# Minibinder variants against a Bacteroidota hydrogenase maturation protease

The binder covered a surface made mostly of loops, with greasy side chains among charged and polar ones, on a hydrogenase maturation protease from a Bacteroidota bacterium. All structures and outcomes here reflect a model's predictions, and none was measured at the bench.

Target sequence, possibly one domain of the protein: MIAETNNNILVLGIGNEMLKDDGIGPKLVKKLQNFLPSENIDYMTSLLGGMETIEIMKGYDEVVIIDGIITDDGMPGTVYYMTYPLNMKTLHLSNAHDISFDMSVKLARRLNIPFPERIRIIAIEILEDREFGEELTEPLQERYGEIFSTIAGMVQESACCE

Starting binder, 78 residues: KISKRILEKAKKQIRELGAILSGGEPFDINFDSPNLLEDLEEYIRDVEKRNKKKPPRISRELRILIRQFVYFKRKLQR

This is the structural model for those sequences.
């Protein structure tokens, strides 16, 4: 029996960098990887949310997901922080026709698959996610440094509190 | 301002997502077809008949990418 004594953390950015603000998660993850390299943190990006993210998450002690969100009243660049179970739906963790992220997590835990005990979601309010463009919209571009500093702090807290 | 480079990257992503949708089979779509959106819908329909557990998120992502591809390909032809 080999007990895993180090806490393996996954930081996962979901979205498409070719669709303007939909790339915010992957862009932030790539910057975090350069800013906060650690042997116990894996940084990954994915074009797909939903059930594909469950497979990526297997075997980690903790996951921090970075995704976009669009709310009725949100200001672009606002950062929301959540711990599973979710109280808001982000762009890539909601699906009206399929097993929701919540149901997928519950199923993995009931099947005793090695699966993270702590799942945290960082959501960033965005403007445009359906137009080709590799640049963020101007409001997000202007706030990018602020957003990054906030998220870096959240990821550092995750690593330290282990 | 959409460049030819972005359209080539889009082709690569569309092929990758199409292959995932079809369970690993090559996604063989003609990007020069004047009916590309219709060709995609026919492809998705055929895959859905063969695979009862379809991941609807992949289909939505493909539709977004191909709609944008068609839209911006038309703009570059001006």
């Amino acid at each position: 029996m080999i007990a895993e004594t180090n806490n393996n953390i996954l930081v996962l950015g979901i979205g498409n960098e070719m669709l303007k603000d939909d790339g915010i998660g992957p862009k932030l993850v790539k910057k975090l990887q350069n800013f906060l390299p650690s042997e116990n943190i894996d940084y990954m990006t994915s074009l797909l949310g939903g059930m594909e993210t469950i497979e990526i998450m297997k075997g980690y002690d903790e996951v921090v997901i970075i995704d976009g969100i669009i709310t009725d009243d949100g200001m672009p660049g606002t950062v929301y922080y959540m711990t599973y179970p979710l109280n808001m739906k982000t762009l890539h963790l909601s699906n009206a026709h399929d097993i929701s992220f919540d149901m997928s997590v519950k199923l993995a835990r009931r099947l005793n698959i090695p699966f993270p005990e702590r799942i945290r979601i960082i959501a960033i309010e965005i403007l445009e996610d359906r137009e080709f463009g590799e640049e963020l919209t101007e409001p997000l571009q202007e706030r990018y440094g602020e957003i990054f500093s906030t998220i870096a702090g959240m990821v550092q807290e995750s690593a330290c509190c282990e | 301002k959409i460049s030819k480079r972005i359209l080539e990257k889009a082709k690569k992503q569309i092929r990758e997502l199409g292959a995932i949708l079809s369970g690993g089979e090559p996604f063989d779509i003609n990007f020069d077809s004047p009916n590309l959106l219709e060709d995609l819908e026919e492809y998705i329909r055929d895959v859905e008949k063969r695979n009862k557990k379809k991941p609807p998120r992949i289909s939505r992502e493909l539709r977004i990418l191909i709609r944008q591809f068609v839209y911006f390909k038309r703009k570059l032809q001006r």

The binder faced the target mainly with its first and third helices. Each variant was built on and compared with the reference, meaning the best design up to that point.

## 1. Binder positions 56 and 65

Glycine went in place of both Pro56 and Leu65, in helix 3. The proline had grazed target Asp98, and the leucine had rested against target Leu19 and Phe132.

The variant scored below the reference and was dropped. The model could not place it confidently. Glycine removes hydrophobic contact and loosens helices, either of which could have mattered.

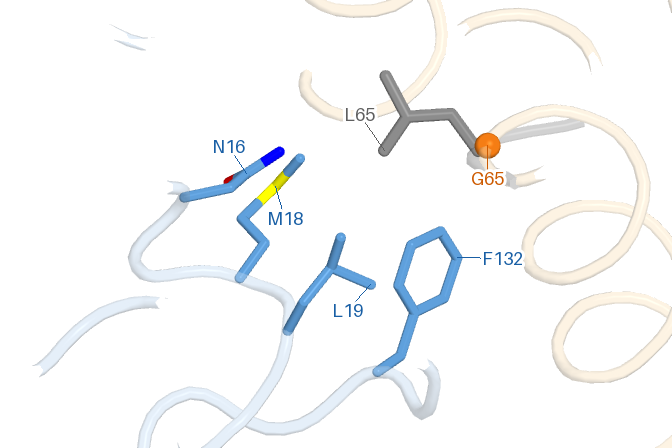
Glycine in place of Leu65, overlaid on the reference pose near target Met18, Leu19 and Phe132, with the old side chain gray, the new residue orange and target residues blue. These views use one predicted model apiece and draw its polar contacts as dashes; the text goes by what most predictions agree on, which may be fewer bonds.

## 2. Binder position 57

This variant had serine in place of Arg57, a helix 3 residue that had hydrogen-bonded to the backbone of target Leu91.

Predicted affinity was higher, and the variant became the reference. Ser57 only brushed target Leu48, Gly49 and Asn95, while binder Arg60 gained a salt bridge to target Asp129. Removing a long side chain may have let this end of the helix settle more comfortably.

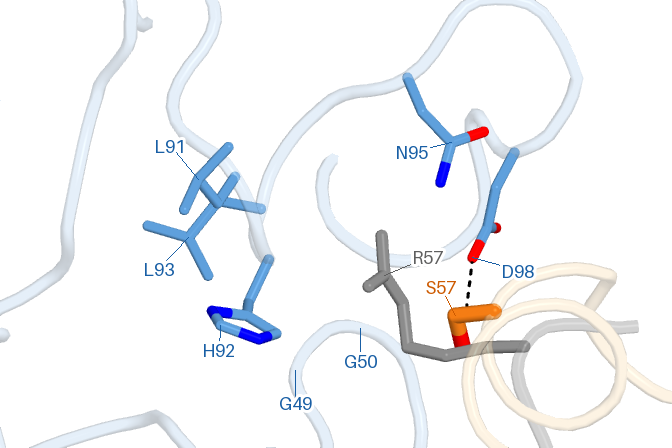
Serine in place of Arg57, with target Gly49, Leu91, Asn95 and Asp98.

## 3. Binder positions 7, 58 and 68

The swaps were alanine in place of Leu7, aspartate in place of Ile58 and arginine in place of Gln68. Leu7, in helix 1, had skimmed target Phe132. In helix 3, Ile58 had leaned on target Leu48, and Gln68 had lain along target Arg130, Glu131 and Phe132, hydrogen-bonding to the backbone of Arg130 and Phe132.

The set was expected to hurt and was not kept. Ala7 made no lasting contact, and Asp58 sat near the like-charged target Glu52. Arg68 formed a salt bridge with target Glu131 but lost the backbone bond to Phe132, and binder Arg60 lost its salt bridge. Repulsion and lost packing probably outweighed the gains.

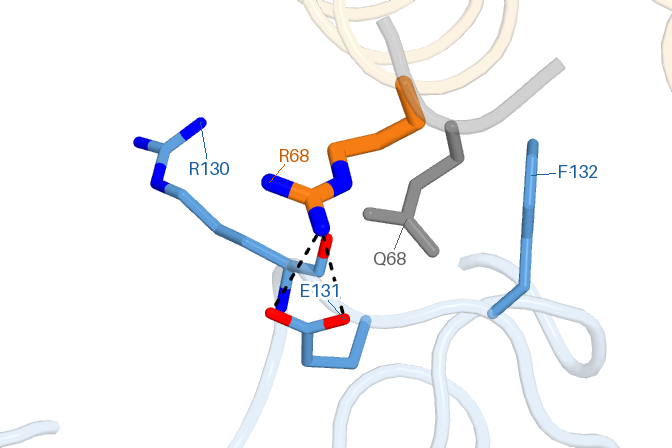
Arginine in place of Gln68, with target Arg130, Glu131 and Phe132.

## 4. Binder positions 56 and 60

Helix 3 received threonine in place of Pro56 and methionine in place of Arg60. The proline had sat against target His97 and Asp98. The arginine had paired with target Asp129, close to the positive charge of target Arg130.

The score was essentially unchanged, so the reference stayed. Thr56 touched the same residues lightly, and Met60 had no stable partner. Binder Glu61 gained a hydrogen bond to target Asn16, and binder Leu65 reached target Leu19. These gains, with relief from repulsion, may have offset the lost salt bridge.

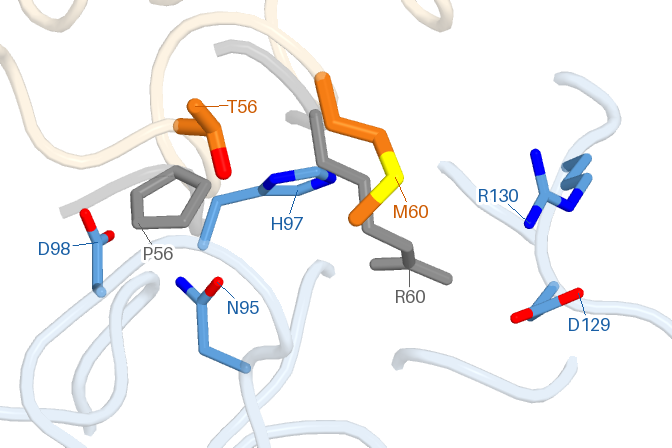
Threonine in place of Pro56 and methionine in place of Arg60, with target His97, Asp98, Asp129 and Arg130.

## 5. Binder positions 5, 9 and 69

Histidine went in place of Arg5 and Lys9 in helix 1, and methionine in place of Phe69 in helix 3. Both basic residues had formed salt bridges with target Glu134, and Lys9 had also contacted target Met18. Phe69 had grazed target Phe132.

By the model, this variant was far less likely to bind, and it was discarded. No reliable pose emerged. Histidine is short and mostly neutral, so Glu134 plausibly lost both charge partners, though the methionine may have contributed.

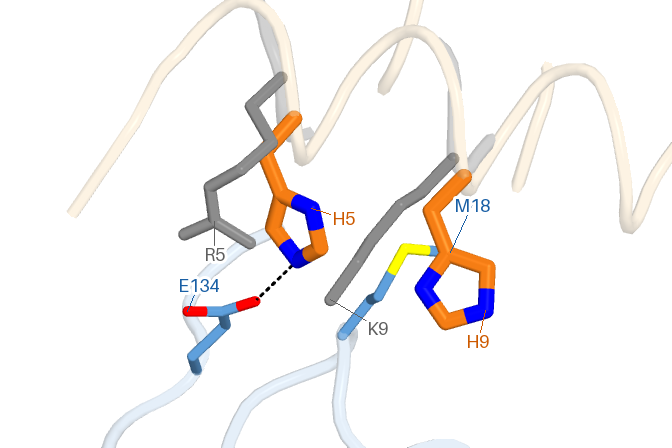
Histidine in place of Arg5 and Lys9, with target Met18 and Glu134.

## 6. Binder positions 56, 58 and 65

This variant carried serine in place of Pro56 and asparagine in place of both Ile58 and Leu65. These helix 3 residues had contacted target His97 and Asp98, target Leu48, and target Phe132, respectively.

It was greatly inferior by the score and was set aside. Its placement was uncertain. Polar amides were probably poor substitutes for side chains that had covered greasy parts of the target.

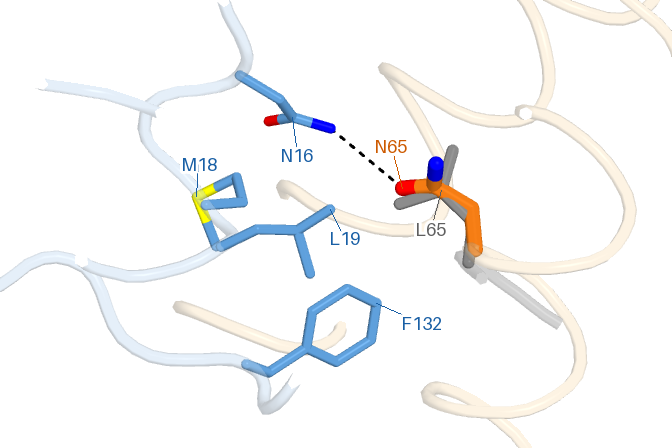
Asparagine in place of Leu65, with target Asn16, Met18, Leu19 and Phe132.

## 7. Binder positions 58 and 60

Phenylalanine went in place of Ile58, which had rested on target Leu48, and tyrosine in place of Arg60, which had paired with target Asp129 near Arg130.

Predicted affinity was lower, and neither swap was kept. The model found no dependable pose. Since variant 4 had tolerated losing the arginine, ring bulk at one or both positions seemed a likelier cause than lost charge.

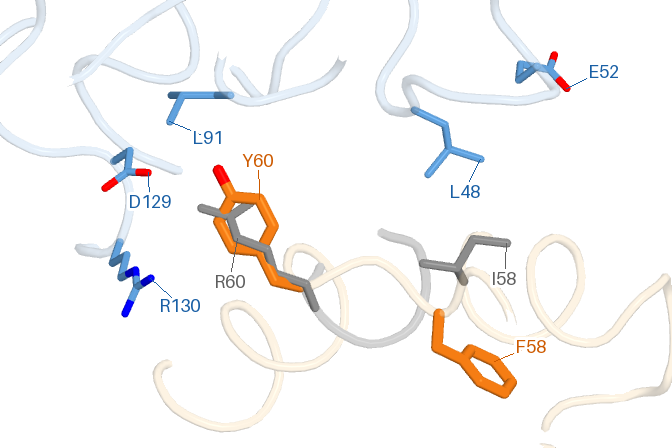
Phenylalanine in place of Ile58 and tyrosine in place of Arg60, with target Leu48, Glu52, Asp129 and Arg130.

## 8. Binder positions 10 and 56

The swaps were methionine in place of Ala10 and valine in place of Pro56. The alanine, in helix 1, had nestled against target Phe132, and the proline against target His97 and Asp98.

The pair scored far below the reference and was dropped. The binder could not be positioned with confidence. Similarly shaped threonine had been tolerated at position 56, so crowding of Phe132 by methionine was the stronger suspect.

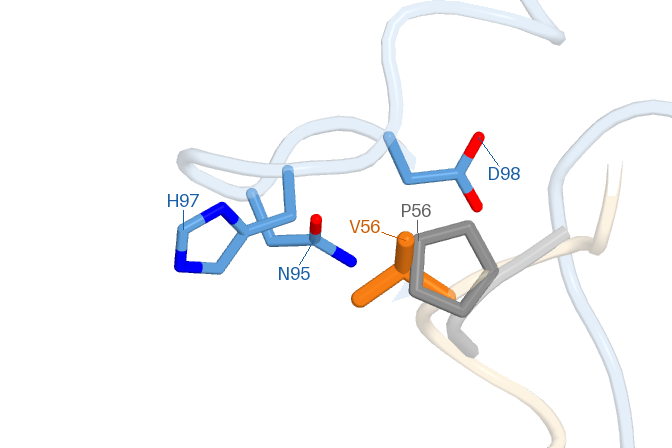
Valine in place of Pro56, overlaid on the reference pose near target Asn95, His97 and Asp98.

## 9. Binder position 68

The only swap was tryptophan in place of Gln68, which had followed the target loop from Arg130 to Phe132 and hydrogen-bonded to its backbone.

It was expected to hurt badly and was not retained. No trustworthy pose was obtained. A rigid indole probably could neither fit the glutamine's space nor reproduce the bonding of its amide.

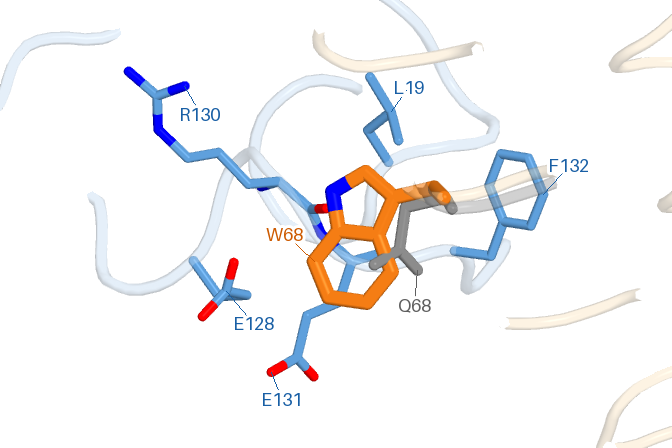
Tryptophan in place of Gln68, overlaid on the reference pose near target Arg130, Glu131 and Phe132.

## 10. Binder positions 64 and 65

Helix 3 took arginine in place of Ile64 and isoleucine in place of Leu65. Ile64 had lain against target Leu19 and Arg130, and Leu65 against target Phe132.

The variant was inferior by the score, leaving the reference unchanged. Arg64 made salt bridges with target Asp22 and Asp129 and bonded to the latter's backbone, while Ile65 only brushed target Asn16 and Phe132. Binder Phe69 gained contact with Phe132, but binder Arg60 lost its salt bridge and binder Gln68 its bond to the Phe132 backbone. The new charge pairs apparently did not repay the lost hydrophobic fit.

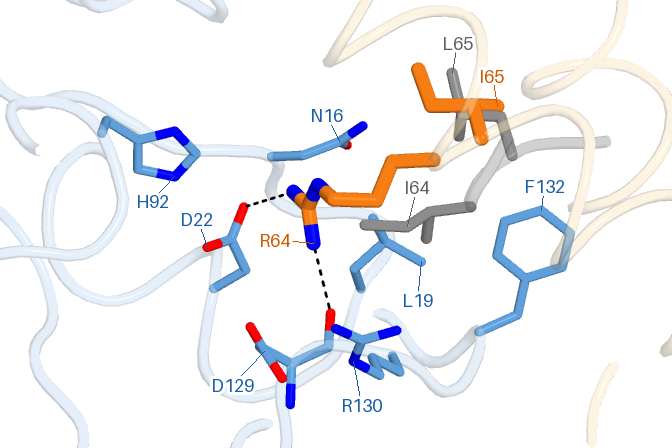
Arginine in place of Ile64 and isoleucine in place of Leu65, with target Leu19, Asp22, Asp129 and Phe132.

## 11. Binder positions 65 and 72

Lysine went in place of Leu65 and tyrosine in place of Phe72. Both original helix 3 residues had pressed against target Phe132.

Predicted affinity was much lower, and the pair was discarded. The model settled on no clear arrangement. Burying a charge at position 65 seemed more disruptive than adding a hydroxyl at 72, though the effects were not separated.

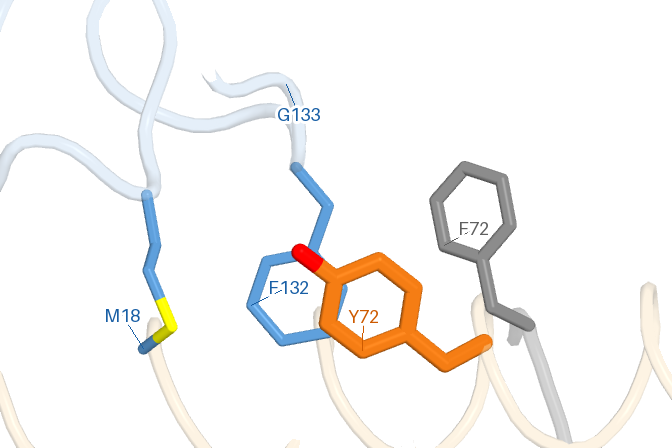
Tyrosine in place of Phe72, overlaid on the reference pose near target Met18, Phe132 and Gly133.

## 12. Binder positions 9 and 64

This variant had arginine in place of Lys9 and glycine in place of Ile64. The lysine had contacted target Met18 and paired with target Glu134, and the isoleucine had covered target Leu19 and Arg130.

The model rated it far less likely to bind, and it was dropped. Its pose was unreliable. Arginine preserved the charge, so the likelier cause was glycine leaving a gap and weakening helix 3.

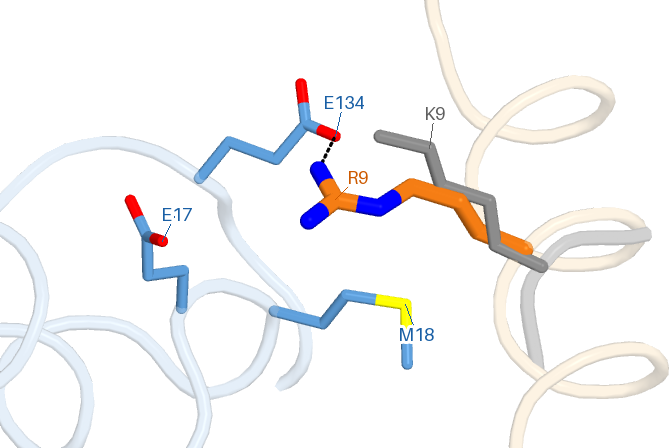
Arginine in place of Lys9, with target Glu17, Met18 and Glu134.

## 13. Binder position 10

Proline went in place of Ala10, which had sat against target Phe132 from within helix 1.

The variant scored far below the reference and was not kept. No convincing pose was found. Proline lacks the backbone hydrogen a helix needs, so it probably distorted helix 1 just where it met the target.

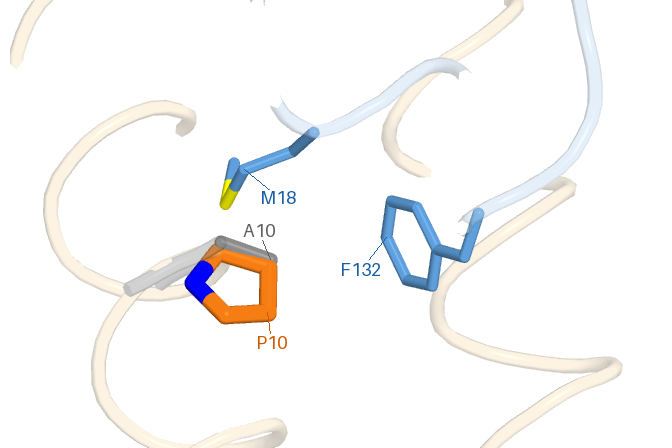
Proline in place of Ala10, overlaid on the reference pose near target Met18 and Phe132.

## 14. Binder positions 64 and 65

Aspartate went in place of both Ile64 and Leu65, which between them had contacted target Leu19, Arg130 and Phe132.

The swaps were expected to hurt greatly and were set aside. The model could not seat the binder reliably. Carboxylates are costly to bury against greasy residues, and nearby target Asp129 may have repelled them.

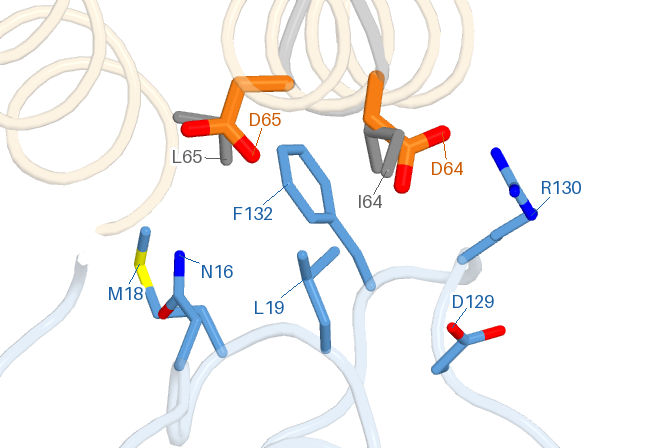
Aspartate in place of Ile64 and Leu65, with target Leu19, Asp129, Arg130 and Phe132.

## 15. Binder positions 6 and 9

Helix 1 received phenylalanine in place of Ile6 and arginine in place of Lys9. The isoleucine had touched target Phe132, and the lysine target Met18 and Glu134.

Predicted affinity was much higher, and this became the reference. Phe6 spread across target Met18, Phe132 and Glu134. Arg9 kept the salt bridge to Glu134, while binder Arg5 lost its own. Binder Leu7 now met target Phe132, binder Leu65 reached target Leu19, and binder Glu61 hydrogen-bonded to target Asn16. The ring plausibly filled out the hydrophobic patch, although neither swap was tested alone.

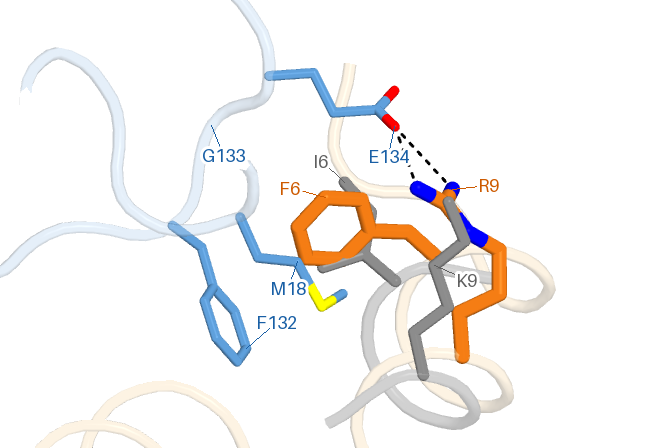
Phenylalanine in place of Ile6 and arginine in place of Lys9, with target Met18, Phe132 and Glu134.

## 16. Binder positions 61 and 72

The swaps, both in helix 3, were glutamine in place of Glu61 and tyrosine in place of Phe72. The glutamate had hydrogen-bonded to target Asn16 near the negative target Asp22, and the phenylalanine had leaned on target Phe132.

The variant was superior by the score and took over as the reference. Gln61 kept the Asn16 bond and added one to the backbone of target Leu47. Tyr72 stayed on Phe132 and hydrogen-bonded to target Glu131. Both relief from repulsion and the new bonds may have helped, which also pointed to lysine as the problem in variant 11.

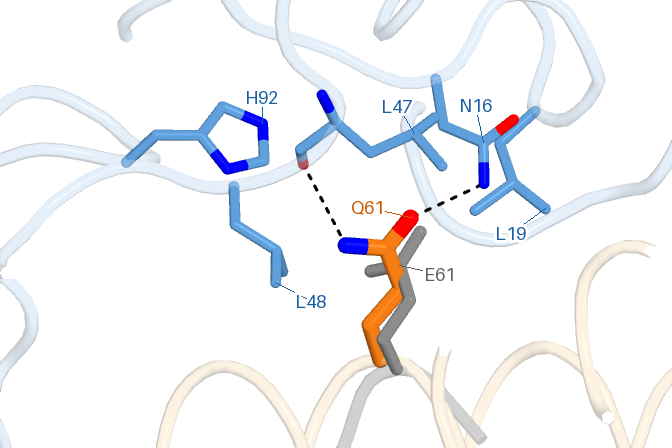
Glutamine in place of Glu61, with target Asn16, Leu19, Leu47 and Leu48.

## 17. Binder positions 20, 55 and 57

Arginine went in place of Ile20 in helix 1, serine in place of Pro55 in the loop before helix 3, and alanine in place of Ser57. All had made only glancing contacts: Ile20 with target Leu48, Pro55 with target Glu52, and Ser57 with target Leu48 and Asp98.

The set was expected to help and was carried forward. Arg20 formed a salt bridge with target Glu52, Ser55 had no lasting partner, and Ala57 skimmed target Leu48 and Gly49. Binder Gln61 also came to rest on Leu48. The salt bridge was a plausible contributor, but it was not isolated.

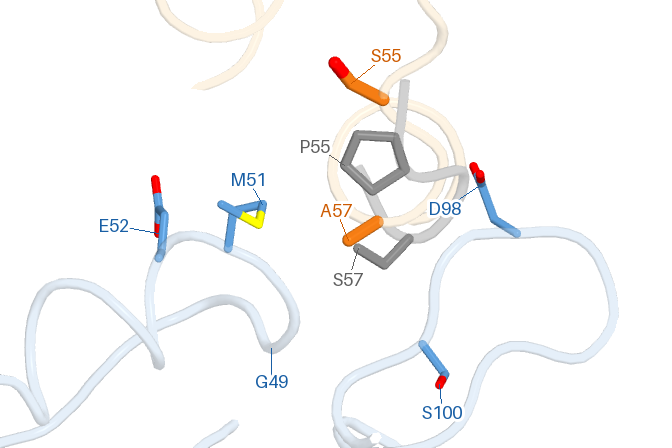
Serine in place of Pro55 and alanine in place of Ser57, with target Gly49, Glu52 and Asp98.

## The resulting design

Variant 17 was the best overall, scoring far above the start with a confidently predicted interface. It differed from the start by Phe6, Arg9, Arg20, Ser55, Ala57, Gln61 and Tyr72.

Final sequence: KISKRFLERAKKQIRELGARLSGGEPFDINFDSPNLLEDLEEYIRDVEKRNKKKSPAISRQLRILIRQFVYYKRKLQR

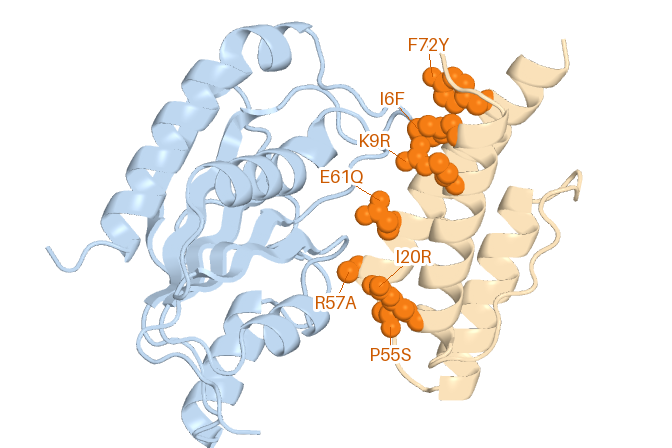
The final complex, with the target pale blue, the binder pale orange and the side chains that differ from the start as orange spheres.

## What the predictions favored for this target

The predictions favored a hydrophobic cradle around target Phe132 and neighboring Met18 and Leu19. On the binder, this meant an aromatic ring at 6, a small alanine at 10, aliphatic side chains at 7, 64 and 65, and rings at 69 and 72. Binder Leu17 and Ile58 covered target Leu48.

Around that core, neutral amides suited binder positions 13 and 61, which bonded to target Asn16, and position 68, which bonded to the target backbone at Phe132. Favored designs also paired binder Arg9 with target Glu134, Arg20 with Glu52 and Tyr72 with Glu131, and had a small residue at 57. Binder positions 56 and 60 tolerated some change.

The predictions argued against proline at binder position 10 and tryptophan at 68, each tested alone. Combined swaps suggested also avoiding bulk at 10 and 58, polar or charged residues at 58, 64 and 65, glycine at 64 and 65, and negative charge near target Asp22 or Glu52. Salt bridges appeared useful when they added to the hydrophobic packing, but not when they came at its expense.